# Side-chain changes in a nanobody designed against a PTS EIIB type-3 domain

The target was a PTS EIIB type-3 domain-containing protein from Erysipelotrichales.

Target sequence: MLVYICCATGNTSSMFCKQIQKASSREQIYVEEIHELGTHLEDALRENDLVLAYGSAEIIDEKFIRRYHFEYHMQAIWLAPQMRYLKDSMKKKLNCFDIPIYIIDMKTFGKMNGKQALQDILDAMI

Starting nanobody, numbered sequentially along the chain: QVQLVESGGGPVEAGGSLRLSCAASGRISSFDLMAWFRQAPGKEREFLSVLLELSGKTSIADSVKGRFTMSRDPAKITVYLQMNGLKPEDTAVYYCAARRVLPPGSVRGSSSYYDWGQGTQVTVSS

Predicted complex (target, then binder):
Amino acid sequence: MLVYICCATGNTSSMFCKQIQKASSREQIYVEEIHELGTHLEDALRENDLVLAYGSAEIIDEKFIRRYHFEYHMQAIWLAPQMRYLKDSMKKKLNCFDIPIYIIDMKTFGKMNGKQALQDILDAMI
Amino acid sequence: QVQLVESGGGPVEAGGSLRLSCAASGRISSFDLMAWFRQAPGKEREFLSVLLELSGKTSIADSVKGRFTMSRDPAKITVYLQMNGLKPEDTAVYYCAARRVLPPGSVRGSSSYYDWGQGTQVTVSS
Repeated sequence: MLVYICCATGNTSSMFCKQIQKASSREQIYVEEIHELGTHLEDALRENDLVLAYGSAEIIDEKFIRRYHFEYHMQAIWLAPQMRYLKDSMKKKLNCFDIPIYIIDMKTFGKMNGKQALQDILDAMI
Repeated sequence: QVQLVESGGGPVEAGGSLRLSCAASGRISSFDLMAWFRQAPGKEREFLSVLLELSGKTSIADSVKGRFTMSRDPAKITVYLQMNGLKPEDTAVYYCAARRVLPPGSVRGSSSYYDWGQGTQVTVSS
């Protein structure tokens, strides 16, 4: 299962993903920058329970998704609350895919609450 | 592997209520899903509800929404299905099932579940 966690530049979403990874004691969570993930995605997915990609919210479009074959694996996109204004444009750009777009809760993101974020991500899958 | 035992079925009059229990034993992961299905005579297994063990979050099939509620024991060893406003068409064998939330796939499809109880009969008289 691949989930994209994004903010303006990827720096804050990188730190947030590390907090999510630390919140799991029994399940393997892999964290990587989305460009770097591209050529070894299948190995990462096979070896881990959850793969968290991080990066900029503005790099995601149809061409980018298809270039790395993310359309077959990406289950959700989670935007930093500061990037909420991009949700509608992102939904439009990606309307050819069935990838839901969520906003990270402001308190959860502000406190870097990895435990709550992990619950929210998995809850959205059911 | 998770071992599942359903109980609480039986005869009930239309409009009545029943509470089904599923005792789970064996290894339980926070990434596990617990689900209720039912199978009426001559029909395929129908999804009713699913619960994520990590959070206790549930999702309910539209056909029973408002009448059926899934919950769990705080100790995370038993899940329940509360059935209200029962109708003759609710007559079926009710099954508890388990799987991991990963890999991603339809959590509403019976074929994606690995562990099944033997079922409990619910019979609703008119």

All structures and effects on binding described here were computed rather than measured.

1. Ser29Leu in CDR1, combined with Leu52Phe in CDR2, appeared highly detrimental to predicted binding. In the starting design, the first incumbent, Ser29 hydrogen-bonded to target Glu27, and Leu52 lay against target Leu122 and Asp123. The variant could not be placed reliably on the target. Leucine cannot supply serine's hydroxyl, and phenylalanine may have crowded the target helix, but the two effects were not separable.

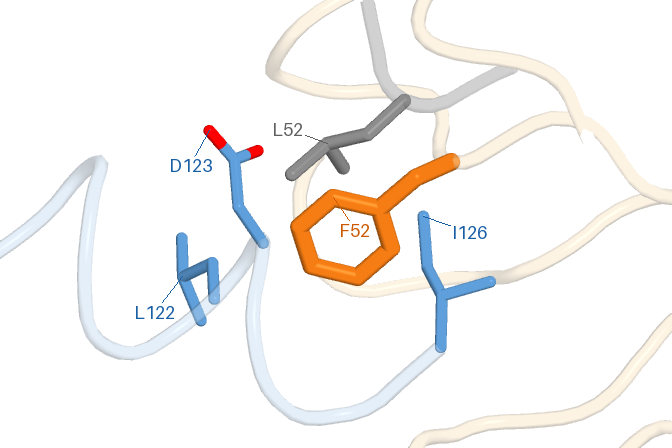
Leu52Phe near target Leu122, Asp123 and Ile126, with the old side chain in gray, the new one in orange and target residues in blue. Dashes in these pictures mark polar contacts in a single prediction; a bond that most other predictions lack is treated as absent in the text.

2. Per the model, Leu52Ile probably impaired recognition of the target. The packing of Leu52 against target Leu122 and Asp123 gave way to an uncertain binding arrangement, and the starting design was retained. Since isoleucine matches leucine in size and hydrophobicity but branches closer to the backbone, the position seemed sensitive to shape.

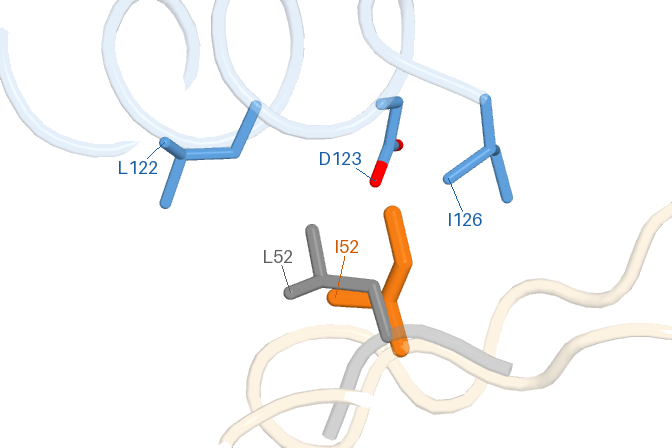
Leu52Ile beside target Leu122, Asp123 and Ile126.

3. For Leu54Phe in CDR2 with Val101Ile in CDR3, the predicted outcome was a gain of affinity. Phe54 kept the leucine's contacts with target Leu118, Gln119 and Leu122, while Ile101 added Leu122 to the valine's contact with Met125. Both larger side chains plausibly covered more of this largely nonpolar helical face, although neither could be credited alone. Both were carried into the new incumbent.

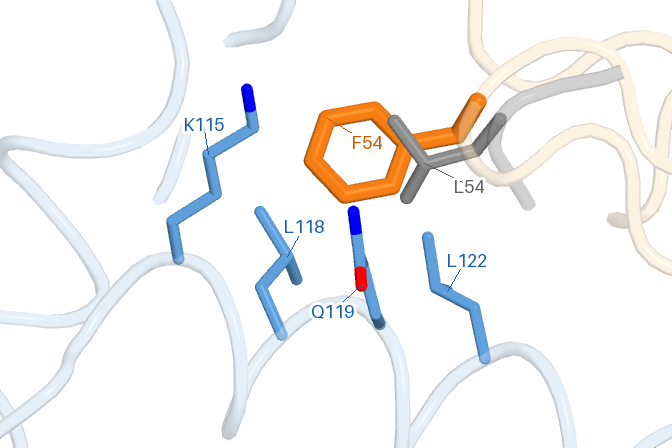
Leu54Phe with target Lys115, Leu118, Gln119 and Leu122.

4. What Phe54Tyr and the CDR3 change Pro104Tyr produced in the model was essentially unaltered binding. Tyr54 met the same target residues as phenylalanine, namely Leu118, Gln119 and Leu122, so its hydroxyl seemed to be accommodated. Tyr104 lost the proline's contact with target Gln75 and found no lasting replacement, which suggested that this contact mattered little. Neither change was kept.

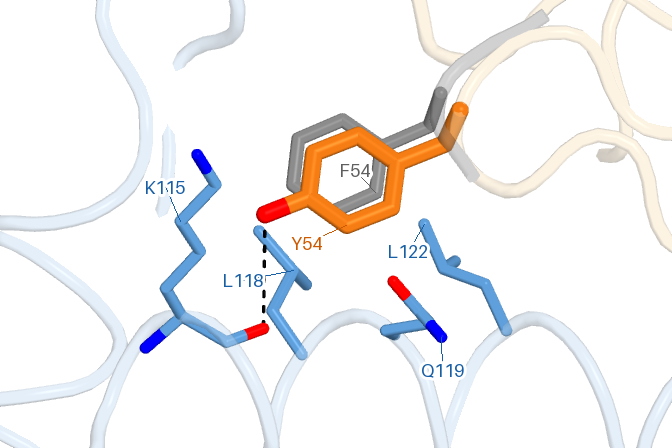
Phe54Tyr alongside target Lys115, Leu118, Gln119 and Leu122.

5. Phe54Tyr, now paired with Ser59Ile in CDR2, appeared detrimental to modelled binding. The nanobody shifted, and Tyr54 lost target Leu118 while retaining Gln119 and Leu122 and forming a backbone hydrogen bond to Gln119. Ile59, like the serine, only grazed target Ile126. Binder Phe31 gave up its packing on target Glu27 and Leu122 and replaced binder Ile28 as the backbone hydrogen-bond partner of target Arg26. Binder Leu52 reached target Ile126, but binder Asp32 approached the similarly charged target Glu27. As Tyr54 had been tolerated in trial 4, Ile59 or the combination was the likelier cause. The incumbent stood.

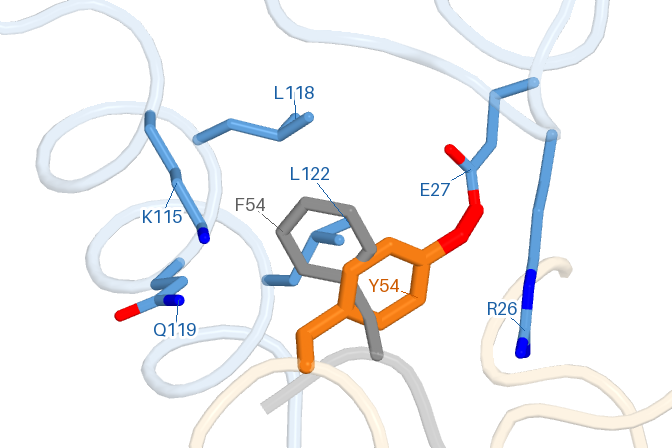
Phe54Tyr with target Arg26, Glu27, Lys115, Leu118, Gln119 and Leu122.

6. According to the model, Pro104Gln probably left recognition of the target intact. Glutamine preserved the proline's packing against target Gln75 and added a hydrogen bond to it. Such a bond may bring little when both partners can bond equally well to water, and the change was not adopted.

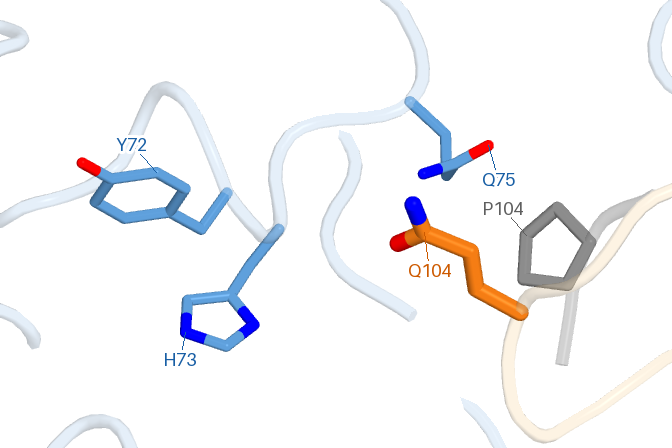
Pro104Gln near target Tyr72, His73 and Gln75.

7. With Ile28Val in CDR1 and Ile101Phe in CDR3, the predicted outcome was a loss of affinity. Val28 retained the backbone hydrogen bond to target Arg26. Phe101 extended beyond the isoleucine's partners, target Leu122 and Met125, to Met1 and Ile126, and binder Ser30 gained a hydrogen bond to target Glu27. However, binder Leu33 lost target Ile126, and binder Leu102 lost target Met1 and Asp49. The ring may have gained its contacts by displacing its neighbours, though it was not tested alone. Both changes were discarded.

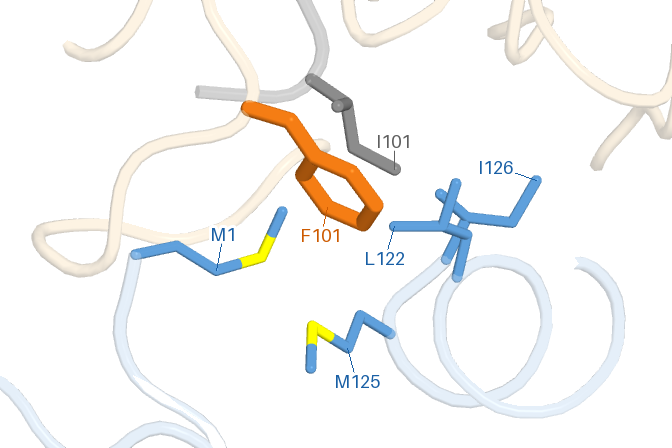
Ile101Phe among target Met1, Leu122, Met125 and Ile126.

8. Pro104Arg produced much the same predicted binding as the incumbent. Where proline had rested on target Gln75, arginine made a backbone hydrogen bond to that residue and bonded to the backbone of target Glu71 and Asp98. Binder Phe31 gained target Ile29 and Leu50, and binder Ile101 gained target Met1. Against this, binder Leu102 lost target Met1 and Asp49, and the bond from binder Ile28 to target Arg26 disappeared. Gains and losses may have cancelled, and proline was retained.

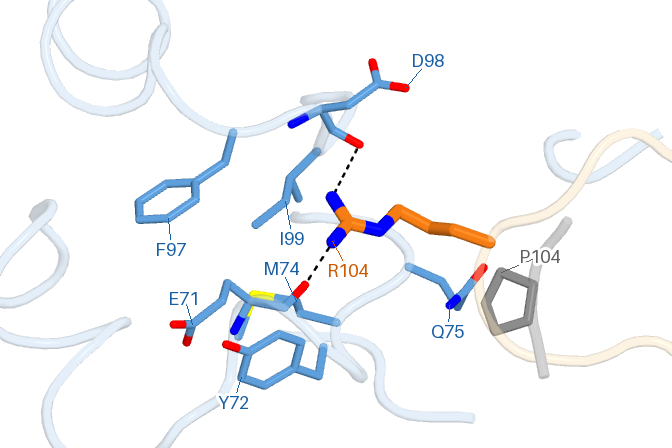
Pro104Arg, with the old binder laid onto the new pose, near target Glu71, Tyr72, Gln75 and Asp98.

9. Ser55Thr in CDR2, together with Arg100Asn in CDR3, appeared beneficial to predicted binding. Thr55 kept the serine's contact with target Gln119 and its hydrogen bond to Asp123, and also packed against Asp123, as its extra methyl group might allow. Asn100 had no persistent target partner, so the arginine's salt bridge to target Asp49 seemed dispensable. Binder Ser59 settled against target Ile126, while binder Ile28, Pro104 and Val107 lost their respective contacts with target Arg26, Gln75 and Ile126. The benefit could not be assigned to either change, and both entered the incumbent.

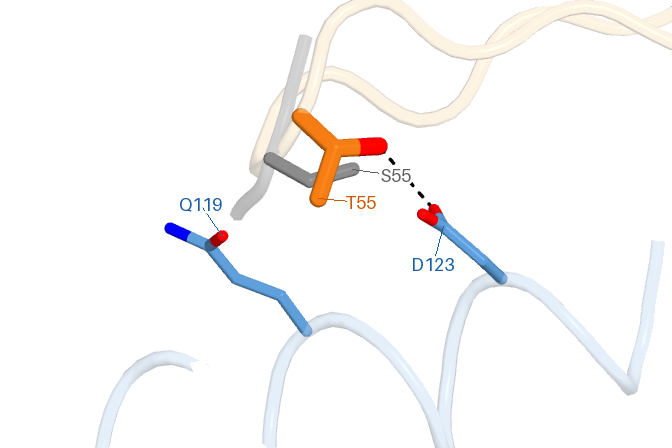
Ser55Thr beside target Gln119 and Asp123.

10. In the model, the CDR2 change Val50Lys probably impaired recognition of the target severely. Val50 had made only marginal contact with target Ile126, yet no dependable complex was obtained with lysine. A long, charged side chain may have been unsuited to the surroundings of that hydrophobic residue, or may have disturbed the nanobody's own packing. Valine was kept.

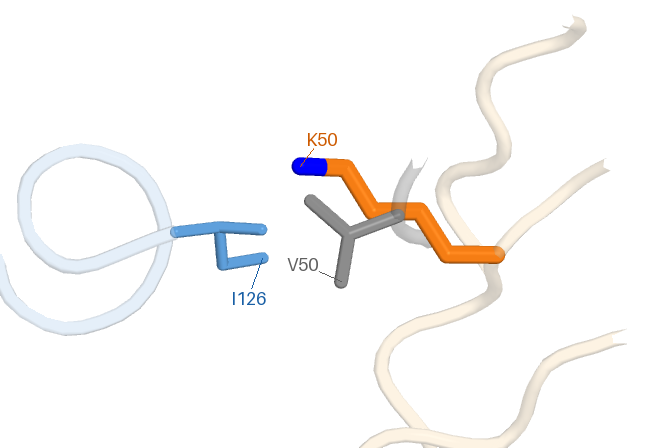
Val50Lys near target Ile126.

11. For Leu52Ser with Ser110Leu in CDR3, the prediction was a large loss of affinity. Leu52 had packed against target Leu122, whereas Ser110 had no stable contact, and the variant's position on the target was unresolved. Removal of nonpolar bulk at position 52 was the more plausible explanation, consistent with the earlier sensitivity there, although a contribution from Leu110 could not be excluded. The incumbent was unchanged.

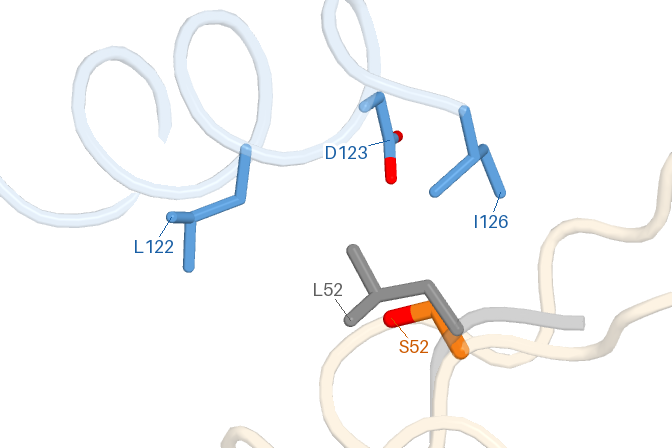
Leu52Ser with target Leu122, Asp123 and Ile126.

12. What the CDR3 change Leu102Phe produced was much tighter predicted binding. In the incumbent, leucine touched target Met1 and Asp49. Phenylalanine kept these and also reached Glu27, Leu50 and Leu122, thereby spanning residues from the target's strands, loops and C-terminal helix. The broad, flat ring probably filled a hydrophobic recess that leucine had only partly occupied. Because the change was made alone, the gain was attributable to it, and this variant became the incumbent.

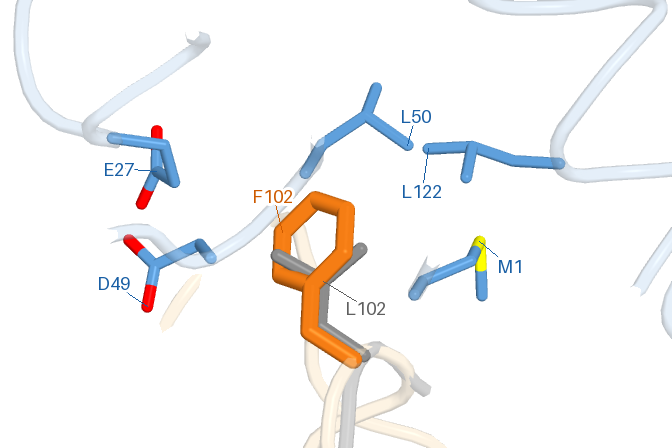
Leu102Phe among target Met1, Glu27, Asp49, Leu50 and Leu122.

13. Phe54Asp combined with Phe102Thr appeared strongly detrimental to computed binding. Asp54 lost the ring's packing on target Leu118 and Leu122 and scarcely reached Gln119. Thr102 held target Met1 and Asp49 but relinquished Glu27, Leu50 and Leu122. A new hydrogen bond from binder Ser30 to target Glu27 did not compensate. The small polar side chains presumably left both hydrophobic patches poorly covered, with the share of each unknown, and both phenylalanines were retained.

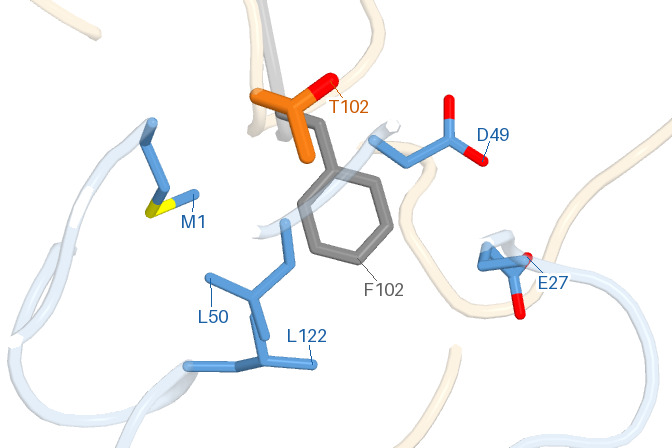
Phe102Thr with target Met1, Glu27, Asp49, Leu50 and Leu122.

14. Per the model, Ile101Trp probably weakened recognition of the target greatly. Isoleucine at this stage contacted target Leu122, and tryptophan added Met125. Elsewhere, however, binder Phe31 lost target Leu118, binder Leu33 lost target Ile126, and binder Phe102 lost target Glu27. As with Phe101 in trial 7, an aromatic side chain seemed to enlarge its own footprint at the expense of the surrounding packing. Isoleucine stayed in place.

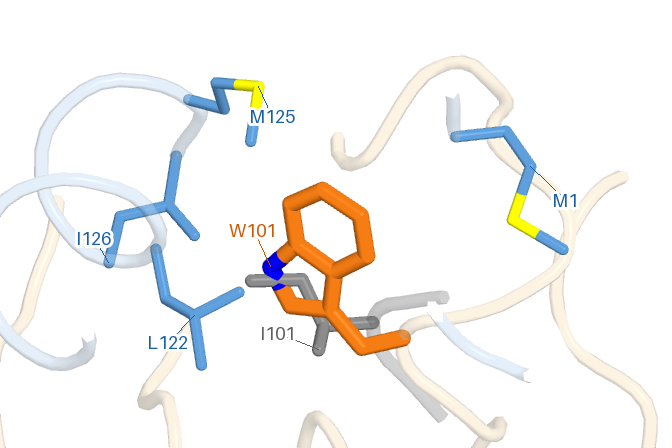
Ile101Trp among target Met1, Leu122, Met125 and Ile126.

15. For Thr58Asp in CDR2, the predicted outcome was no appreciable change in affinity. Both threonine and aspartate merely brushed target Ile126. The side chain probably lay too far toward the margin of the interface for the added charge to matter, and the change was not carried forward.

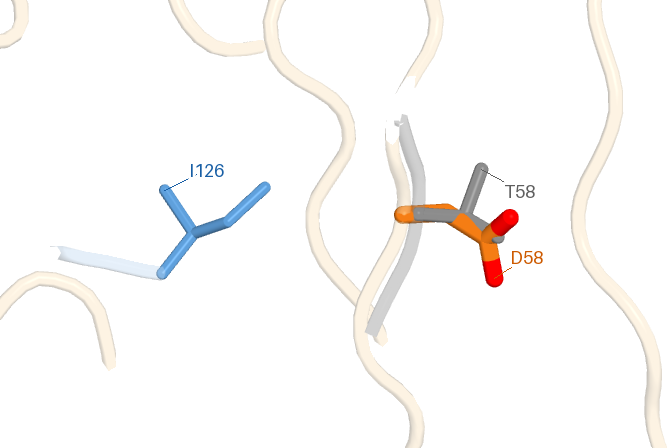
Thr58Asp near target Ile126.

16. Thr55Asn together with Phe102Trp produced far weaker binding in the model. Thr55 had packed on target Gln119 and Asp123 and hydrogen-bonded to the latter, while Phe102 had contacted target Met1, Glu27, Asp49, Leu50 and Leu122. No trustworthy arrangement emerged for the variant. Tryptophan may have been too large for the recess, or asparagine may have disrupted the bond to Asp123, and the trial could not distinguish these possibilities. Neither change was adopted.

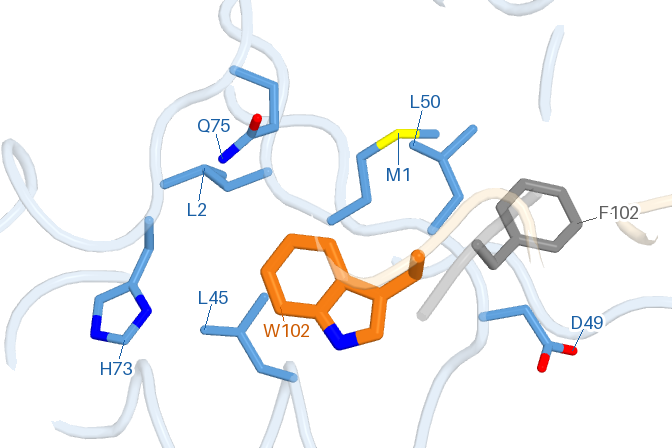
Phe102Trp with target Met1, Leu2, Leu45, Asp49, Leu50, His73 and Gln75.

The best design overall was that of trial 12, carrying Leu54Phe, Ser55Thr, Arg100Asn, Val101Ile and Leu102Phe. Its interface was modelled with confidence, and it was predicted to bind far better than the starting nanobody.

Final sequence: QVQLVESGGGPVEAGGSLRLSCAASGRISSFDLMAWFRQAPGKEREFLSVLLEFTGKTSIADSVKGRFTMSRDPAKITVYLQMNGLKPEDTAVYYCAARNIFPPGSVRGSSSYYDWGQGTQVTVSS

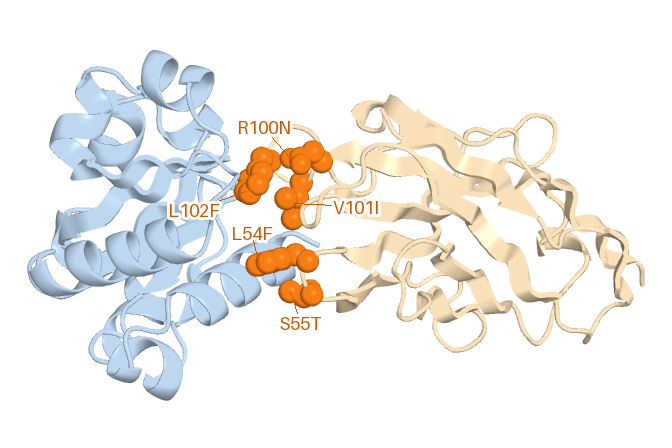
The whole final complex, with the target in pale blue, the binder in pale orange and the side chains that differ from the start as orange spheres.

The predictions favoured close hydrophobic packing around target Leu122, which was contacted by binder Phe31, Leu52, Phe54, Ile101 and Phe102. The clearest preference was for phenylalanine at position 102, reaching toward target Met1 and Leu50. Position 54 suited an aromatic ring over target Leu118, position 52 leucine specifically, and position 101 a medium-sized aliphatic side chain. At position 55, a small hydroxyl-bearing residue supplied a hydrogen bond to target Asp123. Binder Leu33, Lys57 and Ser59 lay against the target's terminal Ile126, with Ser59 also bonding to its backbone.

The predictions argued against aromatic bulk at position 101, lysine at 50 and isoleucine at 52. Less certainly, since these were tested only in pairs, they disfavoured phenylalanine or serine at 52, aspartate at 54, isoleucine at 59, and threonine or tryptophan at 102. Positions 58 and 104 tolerated the changes tried, and the salt bridge from position 100 was not required. On this surface, a well-fitted nonpolar side chain was favoured over additional peripheral hydrogen bonds, provided that it left its neighbours' packing intact.